# Tuning a nanobody against a plasmid stabilisation system protein

The target is a plasmid stabilisation system protein from Pseudomonadota.

Target sequence: MIVHLLPEAIVDLENVGDYIALDNPRRAVTFIQELRDKCLSLADMPYAFPIVPRYERFGIRHRIYGNYQIFYRVVESDERIDIVHILHSARNYAAILFP

Starting nanobody, numbered sequentially along the chain: AVQLQASGGGFVQPGGSLRLSCAASGFDFDLYVMGWFRQAPGKEREFVSAIRASSGITYYADSVKGRFTISRDNSKNTVYLQMNSLRAEDTATYYCARASWFNFNTDDIDKIFDVWGQGTQVTVSS

A model of the two together, with the target as the first chain:
């Protein structure tokens, strides 16, 4: 299965790095690498993480890593995973994902 | 294998122009920041320019602002450096590099970049 980070998710990664770098620039680099690896590893376990509660009809799953959530969907017809956003856990992700 | 191959260097008169290219392979180019560095004989390697993956935000060293333009073509896995109004002090070996993340205000910028190309020589002389 192929993992595709949508342009919005790539911008999210850039923003995560910028936020961490205010305090620790080297950690920004390493954490972004870890987040990317967690995104890519979904290819081997696409259904391992739960669907976002109360919004099940949208089929968006989420994986928690550190203080961040990786939001993705499985597009079975294309054997593809789309990473739709990567957001800090404190954010109101429903307004971003399900407006 | 992860590879970066820089090309397009050469000999040019002051005031002239050159366009450098860096072809990438072996990794998902769309996910990475790309940058250019240069090193003149007897000097430390210095940052020239960088471009982010998706946002397209560009960064330039003060010495090249207004004269150089970085760009990328993700369909060709290639980053470019258009160098205009060249000066003798621009003479150097130019290297392309990639990084997972980049912000110009960070110390040790060169340590953020993890894969480096071979380099291409640019010589600006009368």
């Amino acid at each position: 299965m192929i993992v595709h980070l949508l342009p919005e998710a790539i911008v999210d990664l850039e923003n995560v790095g910028d936020y961490i770098a205010l305090d620790n620039p080297r950690r920004a680099v390493t954490f972004i690498q870890e987040l990317r690896d967690k995104c890519l590893s979904l290819a081997d376990m696409p259904y391992a993480f739960p669907i976002v509660p109360r919004y099940e009809r949208f089929g968006i799953r989420h994986r928690i890593y550190g203080n961040y959530q990786i939001f993705y969907r499985v597009v079975e017809s294309d054997e593809r995973i789309d990473i739709v956003h990567i957001l800090h856990s404190a954010r109101n992700y429903a307004a971003i994902l399900f407006p | 294998a992860v590879q970066l191959q820089a090309s397009g260097g050469g000999f040019v008169q002051p005031g002239g122009s050159l366009r450098l290219s860096c072809a990438a392979s072996g990794f998902d180019f769309d996910l990475y920041v790309m940058g250019w560095f240069r090193q003149a004989p007897g000097k430390e390697r210095e940052f020239v320019s960088a471009i982010r993956a998706s946002s397209g935000i560009t960064y330039y060293a003060d010495s090249v602002k207004g004269r150089f333009t970085i760009s990328r073509d993700n369909s060709k896995n290639t980053v470019y450096l258009q160098m205009n109004s060249l000066r003798a002090e621009d003479t150097a070996t130019y290297y392309c590099a990639r990084a997972s993340w980049f912000n110009f205000n960070t110390d040790d910028i060169d340590k953020i970049f993890d894969v480096w190309g071979q380099g291409t020589q640019v010589t600006v002389s009368s």

All structures and binding outcomes here are computational predictions, not laboratory measurements.

## 1. What does R52H/I112W do to binding?

R52H/I112W is predicted to weaken binding severely, so the starting design remains the current lead. In that design, Arg52 in the binder's CDR2 loop lies against target Glu14 and forms a salt bridge with Asp18, while Ile112 in CDR3 rests on target Val29.

The mutant cannot be placed reliably on the target, leaving its contacts unknown. A shorter, mostly neutral histidine would probably lose the salt bridge, but the bulky tryptophan could also be responsible.

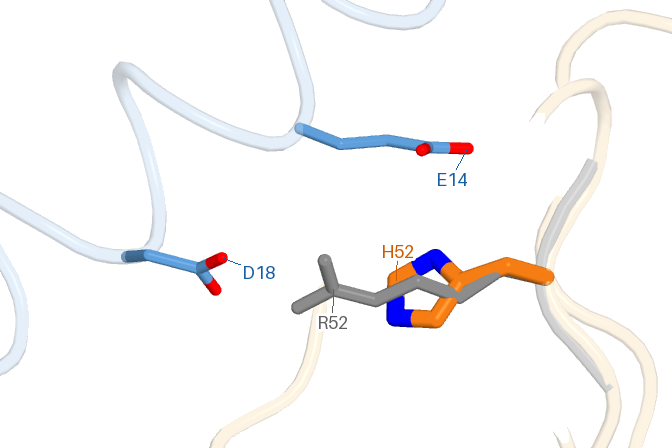
R52H, overlaid on the earlier design's pose, with the old side chain in gray, the new one in orange and target Glu14 and Asp18 in blue. These views use one predicted model apiece and draw its polar contacts as dashes; a bond that most other predictions lack is treated as absent in the text.

## 2. How does A53S/S100A fare?

A53S/S100A scores about level with the current lead and is not kept. CDR2 position 53 hydrogen-bonds to target Glu14 through its backbone, which either residue can do. In CDR3, Ala100 gives up serine's hydrogen bonds to target Arg36 and only grazes Ile32, Gln33 and Arg36. Those bonds seem to contribute little, unless A53S offsets their loss.

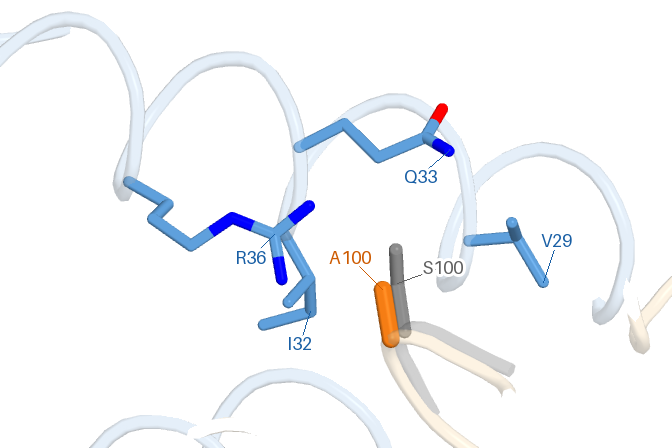
S100A beside target Val29, Ile32, Gln33 and Arg36.

## 3. What happens with arginine at position 100?

The predicted effect of S100R is negative. The serine's hydrogen bonds give way to packing against target Gln33 and Arg36, which brings two positive charges close together. Binder Leu31 and Tyr32 also stop packing against Arg36, as does Trp101 against target Asp18. Charge repulsion is a plausible cause.

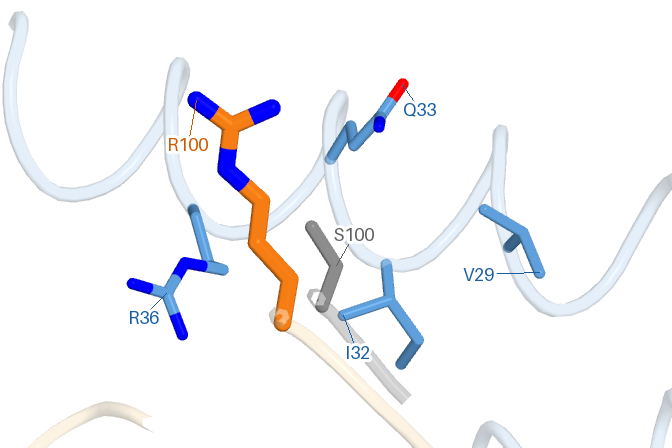
S100R with target Val29, Ile32, Gln33 and Arg36.

## 4. Can asparagine stand in for Trp101?

W101N scores far below the current lead. The CDR3 tryptophan spreads across target Glu14, Gly17, Asp18, Ala21 and Ala28, with hydrogen bonds to Asp18 and the Glu14 backbone. With asparagine, no trustworthy binding arrangement emerges. The target's small glycine and alanines probably leave a hollow that a broad ring can fill and a short polar side chain cannot.

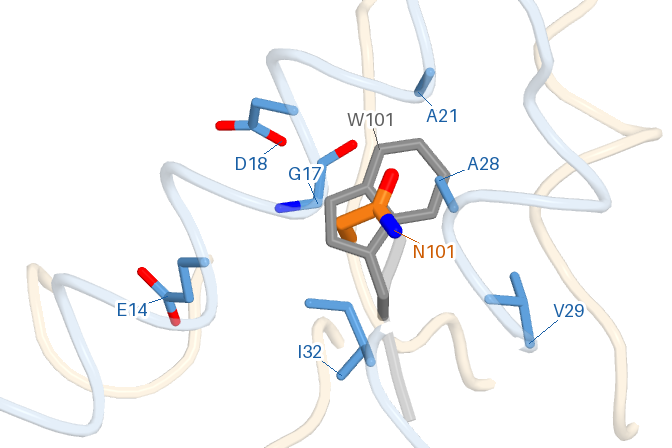
W101N amid target residues including Glu14, Gly17, Asp18 and Ala21.

## 5. What comes of S100V/I112L?

S100V/I112L is predicted to strengthen binding, and this mutant becomes the current lead. Val100 trades serine's hydrogen bonds to target Arg36 for packing against Val29, Ile32 and Gln33, along one face of a target helix. Leu112 only brushes Val29, where isoleucine sat more closely, and binder Leu31 and Tyr32 lose their packing against Arg36.

A compact hydrophobic residue plausibly suits the Val29 and Ile32 patch, but neither substitution is tested alone, so the credit belongs to the pair.

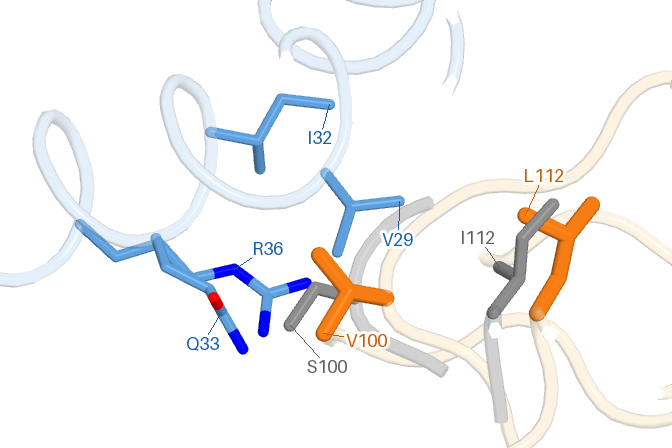
S100V/I112L facing target Val29, Ile32, Gln33 and Arg36.

## 6. Where does A53S/V100P land?

A53S/V100P scores below the current lead. Pro100 still meets target Val29 and Gln33 but loses Ile32, as does the binder's neighbouring Trp101. In CDR2, Ser53 only skims target Ile10 and Glu14, and both it and Ser54 lose their backbone hydrogen bonds to Glu14.

Proline's constrained backbone may distort CDR3. A53S appeared in a neutral pair earlier, but a contribution here cannot be excluded.

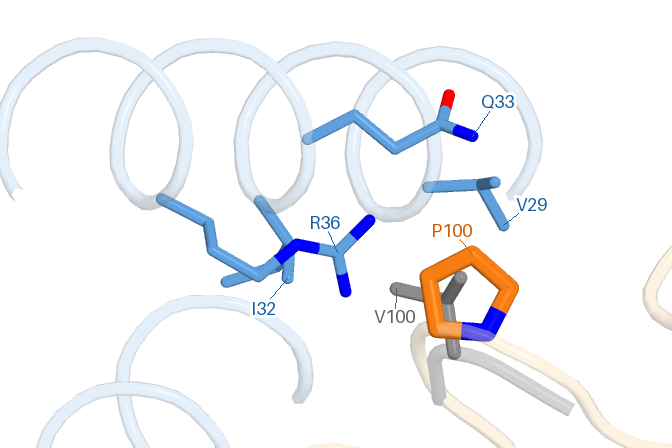
V100P next to target Val29, Ile32, Gln33 and Arg36.

## 7. Does reversing the charge at position 111 matter?

K111E leaves predicted binding essentially unchanged and is not carried forward. Lys111 in CDR3 has no stable contact with the target, whereas glutamate forms a salt bridge with target Arg26. The attraction may be offset by the cost of drawing charged groups away from water.

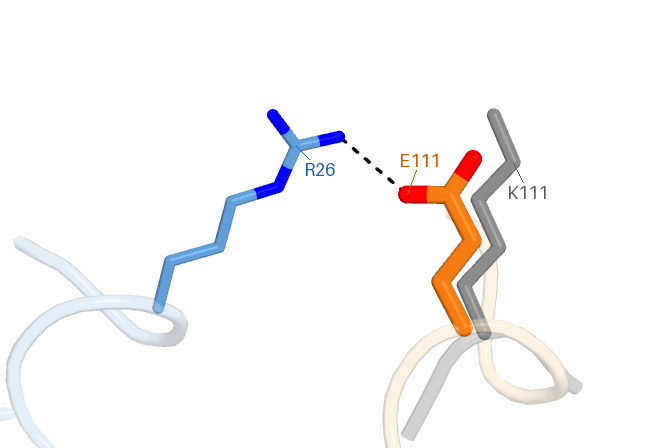
K111E and target Arg26.

## 8. What is the effect of S55L/V100Q?

S55L/V100Q is predicted to be highly damaging. In CDR2, Leu55 leans on target Val11 but lacks the hydroxyl that bonded to Glu14. Gln100 retains target Gln33 while losing Val29 and Ile32. Binder Ser54 also changes partners, dropping its hydrogen bond to the target's Pro7 backbone and gaining one to Glu14, plus contact with Val11.

Either the lost hydroxyl or the lost hydrophobic packing could account for the decline.

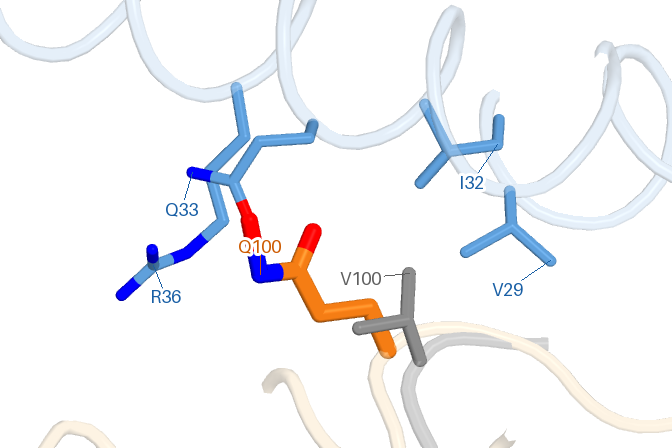
V100Q alongside target Val29, Ile32, Gln33 and Arg36.

## 9. How does phenylalanine do at position 54?

The predicted effect of S54F is strongly negative. Like serine, Phe54 sits against target Pro7 and Ile10, but the hydrogen bonds to the Pro7 backbone and to Glu14 disappear. Farther away, binder Val100 loses target Val29, while binder Asp108 gains a salt bridge to Arg26. The ring may be too large to let CDR2 settle against the target.

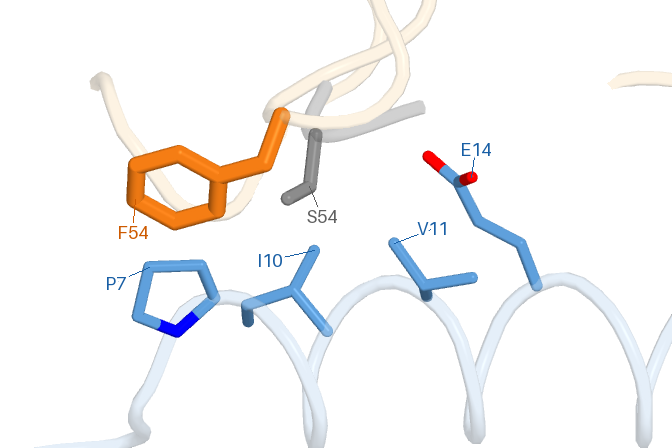
S54F near target Pro7, Ile10, Val11 and Glu14.

## 10. How does glycine do at position 54?

S54G is predicted to be advantageous and joins S100V/I112L in the current lead. Glycine gives up serine's packing against target Pro7 and Ile10 and its hydrogen bond to Pro7, keeping just the backbone bond to Glu14.

Those losses do not explain a gain. Possibly, removing the side chain relieves crowding or permits a backbone turn that other residues find awkward.

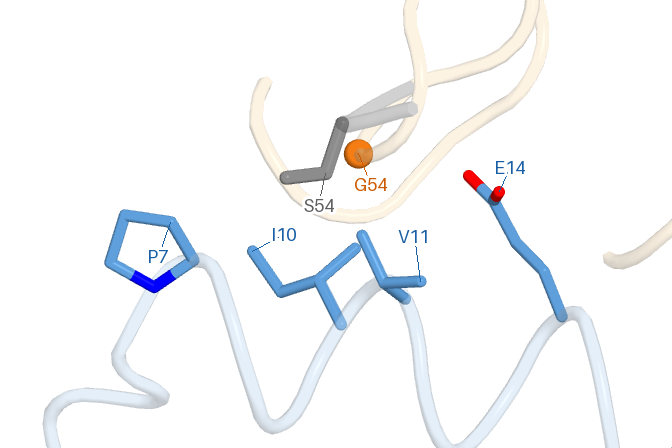
S54G with target Pro7, Ile10, Val11 and Glu14.

## 11. What does V33T/V100L change?

V33T/V100L is predicted to be tolerated, with no clear gain, so the current lead stands. CDR1 position 33 makes no lasting target contact as either residue. Leu100 keeps target Ile32 and Gln33 and reaches Arg36 in place of Val29. Meanwhile, binder Trp101 gains target Ala28, and binder Leu31 loses Leu5 and Ile10. These exchanges may roughly cancel.

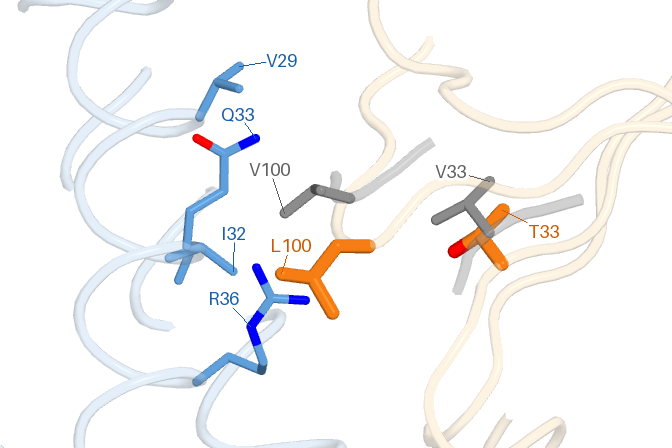
V33T/V100L with target Val29, Ile32, Gln33 and Arg36.

## 12. What happens with an aromatic ring at position 31?

L31F scores about the same as the current lead and is set aside. Leu31 in CDR1 nestles against target Leu5 and Ile10, with a backbone hydrogen bond to Arg36. Phenylalanine loses that bond and Ile10, but contacts Leu5, Leu13, Ile32 and Arg36. This largely hydrophobic patch appears to accept either shape.

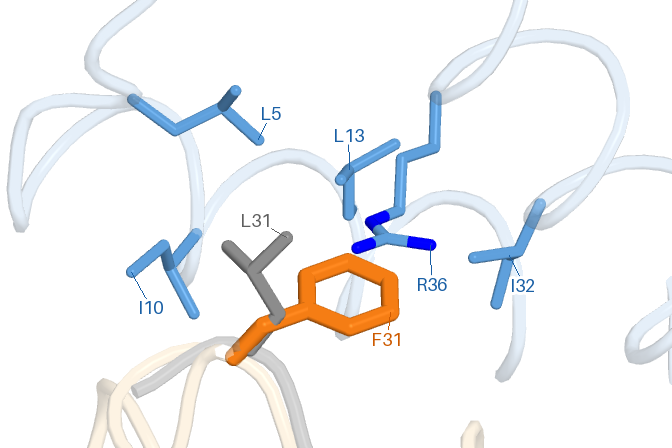
L31F among target Leu5, Ile10, Leu13, Ile32 and Arg36.

## 13. Does shortening Ile109 make a difference?

The predicted effect of I109V is neutral, and isoleucine stays. Neither residue at this CDR3 position engages the target consistently, so removing a methyl group probably leaves the interface undisturbed.

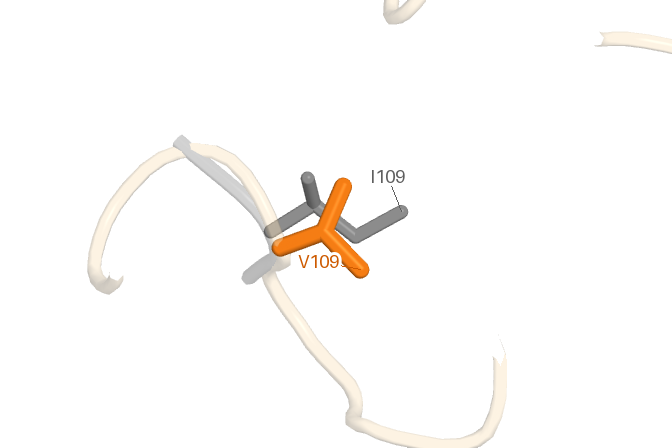
I109V, with no target residue near enough to draw.

## 14. How does S55T/T106S compare?

S55T/T106S is predicted to weaken binding. Thr55 preserves serine's backbone and side-chain hydrogen bonds to target Glu14 and adds contact with Val11. In CDR3, Ser106 loses threonine's glancing contact with target Pro25. These small changes offer no clear explanation, and either substitution could be responsible.

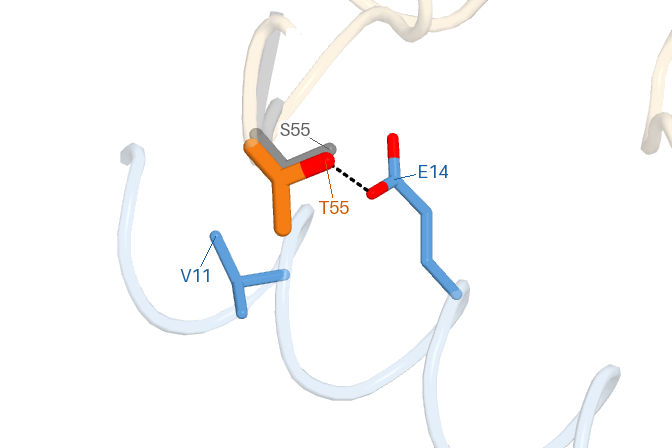
S55T beside target Val11 and Glu14.

## 15. What does K111E do alongside Gly54?

K111E again scores on a par with the current lead and is not adopted. This time neither lysine nor glutamate holds a steady target contact. The absence of the earlier salt bridge to target Arg26 suggests that it was a marginal interaction.

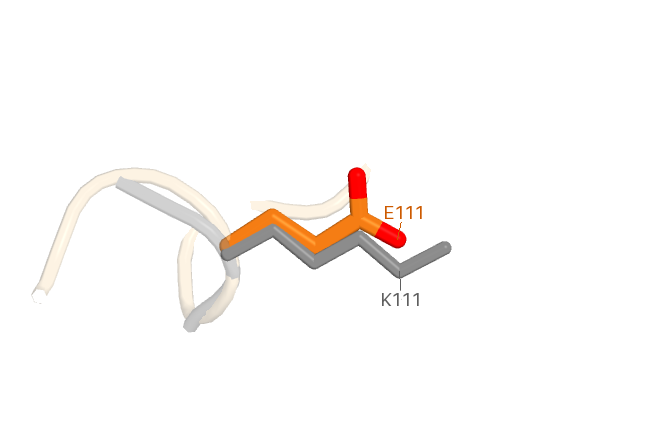
K111E, with no target residue within drawing range.

## 16. Does histidine suit position 54?

G54H is predicted to weaken binding sharply. His54 adds contact with target Pro7 and Ile10 and keeps its own backbone hydrogen bond to Glu14, but binder Ser55 loses its backbone bond to that glutamate. As with phenylalanine, the ring may be nudging the loop out of position.

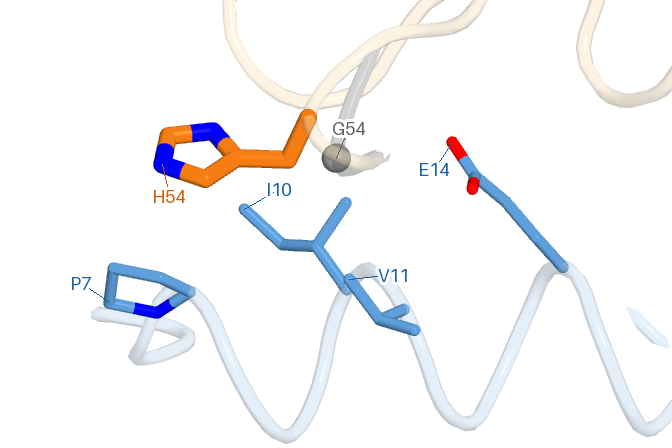
G54H facing target Pro7, Ile10, Val11 and Glu14.

## 17. How does G54W/N103H turn out?

G54W/N103H scores far below the current lead. Trp54 presses against target Pro7 and Ile10, and binder positions 54 and 55 both lose their backbone bonds to Glu14. CDR3 position 103 makes only light contact with target Asp18 before and after. Bulk at 54 is the likelier cause, given the other rings tried there, although N103H is never tested separately.

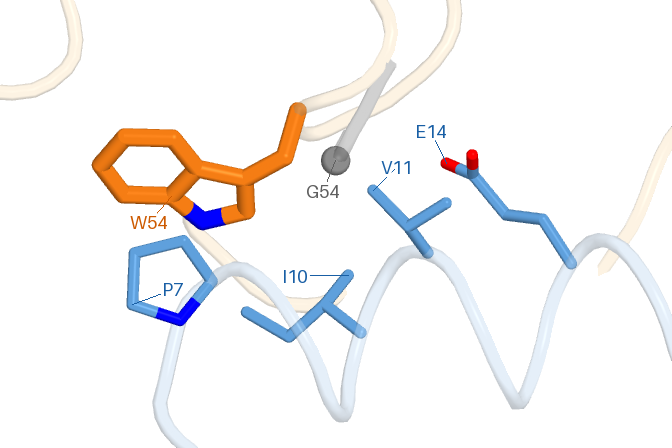
G54W next to target Pro7, Ile10, Val11 and Glu14.

## What does this target want from a binder?

The best design overall carries S54G/S100V/I112L. Its predicted binding is far better than that of the starting nanobody, and its interface is modelled with confidence.

Final sequence: AVQLQASGGGFVQPGGSLRLSCAASGFDFDLYVMGWFRQAPGKEREFVSAIRAGSGITYYADSVKGRFTISRDNSKNTVYLQMNSLRAEDTATYYCARAVWFNFNTDDIDKLFDVWGQGTQVTVSS

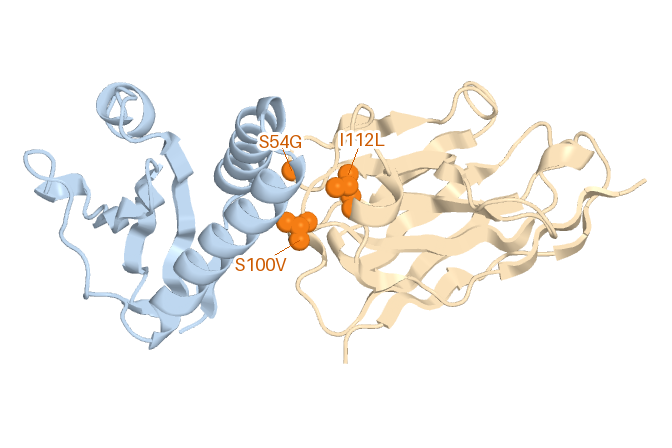
The final complex, with the target in pale blue, the binder in pale orange and the side chains that differ from the start as orange spheres.

The predictions favor a compact CDR2 wrapped around target Glu14, with backbone hydrogen bonds from Ala53, Gly54 and Ser55 and a further bond from the Ser55 hydroxyl. Glycine is the best residue tried at 54. Binder Arg52 supplies a positive charge for target Asp18, though positions 52 and 55 are only ever changed in pairs with other sites.

In CDR3, they favor the broad ring of Trp101 over target Gly17 and Ala21, hydrogen-bonded to Asp18. Beside it, the preferred designs have an aliphatic residue at 100, valine or leucine, facing the target helix around Ile32. In CDR1, either leucine or phenylalanine at 31 can cover the hydrophobic patch near target Leu5.

The predictions argue against rings at 54, a small polar replacement for Trp101, and a positive charge at 100 next to target Arg36. Paired substitutions also cast doubt on proline or glutamine at 100 and on larger residues at 55. The changes tried at peripheral positions 109 and 111 bring no predicted benefit, even when they add a salt bridge.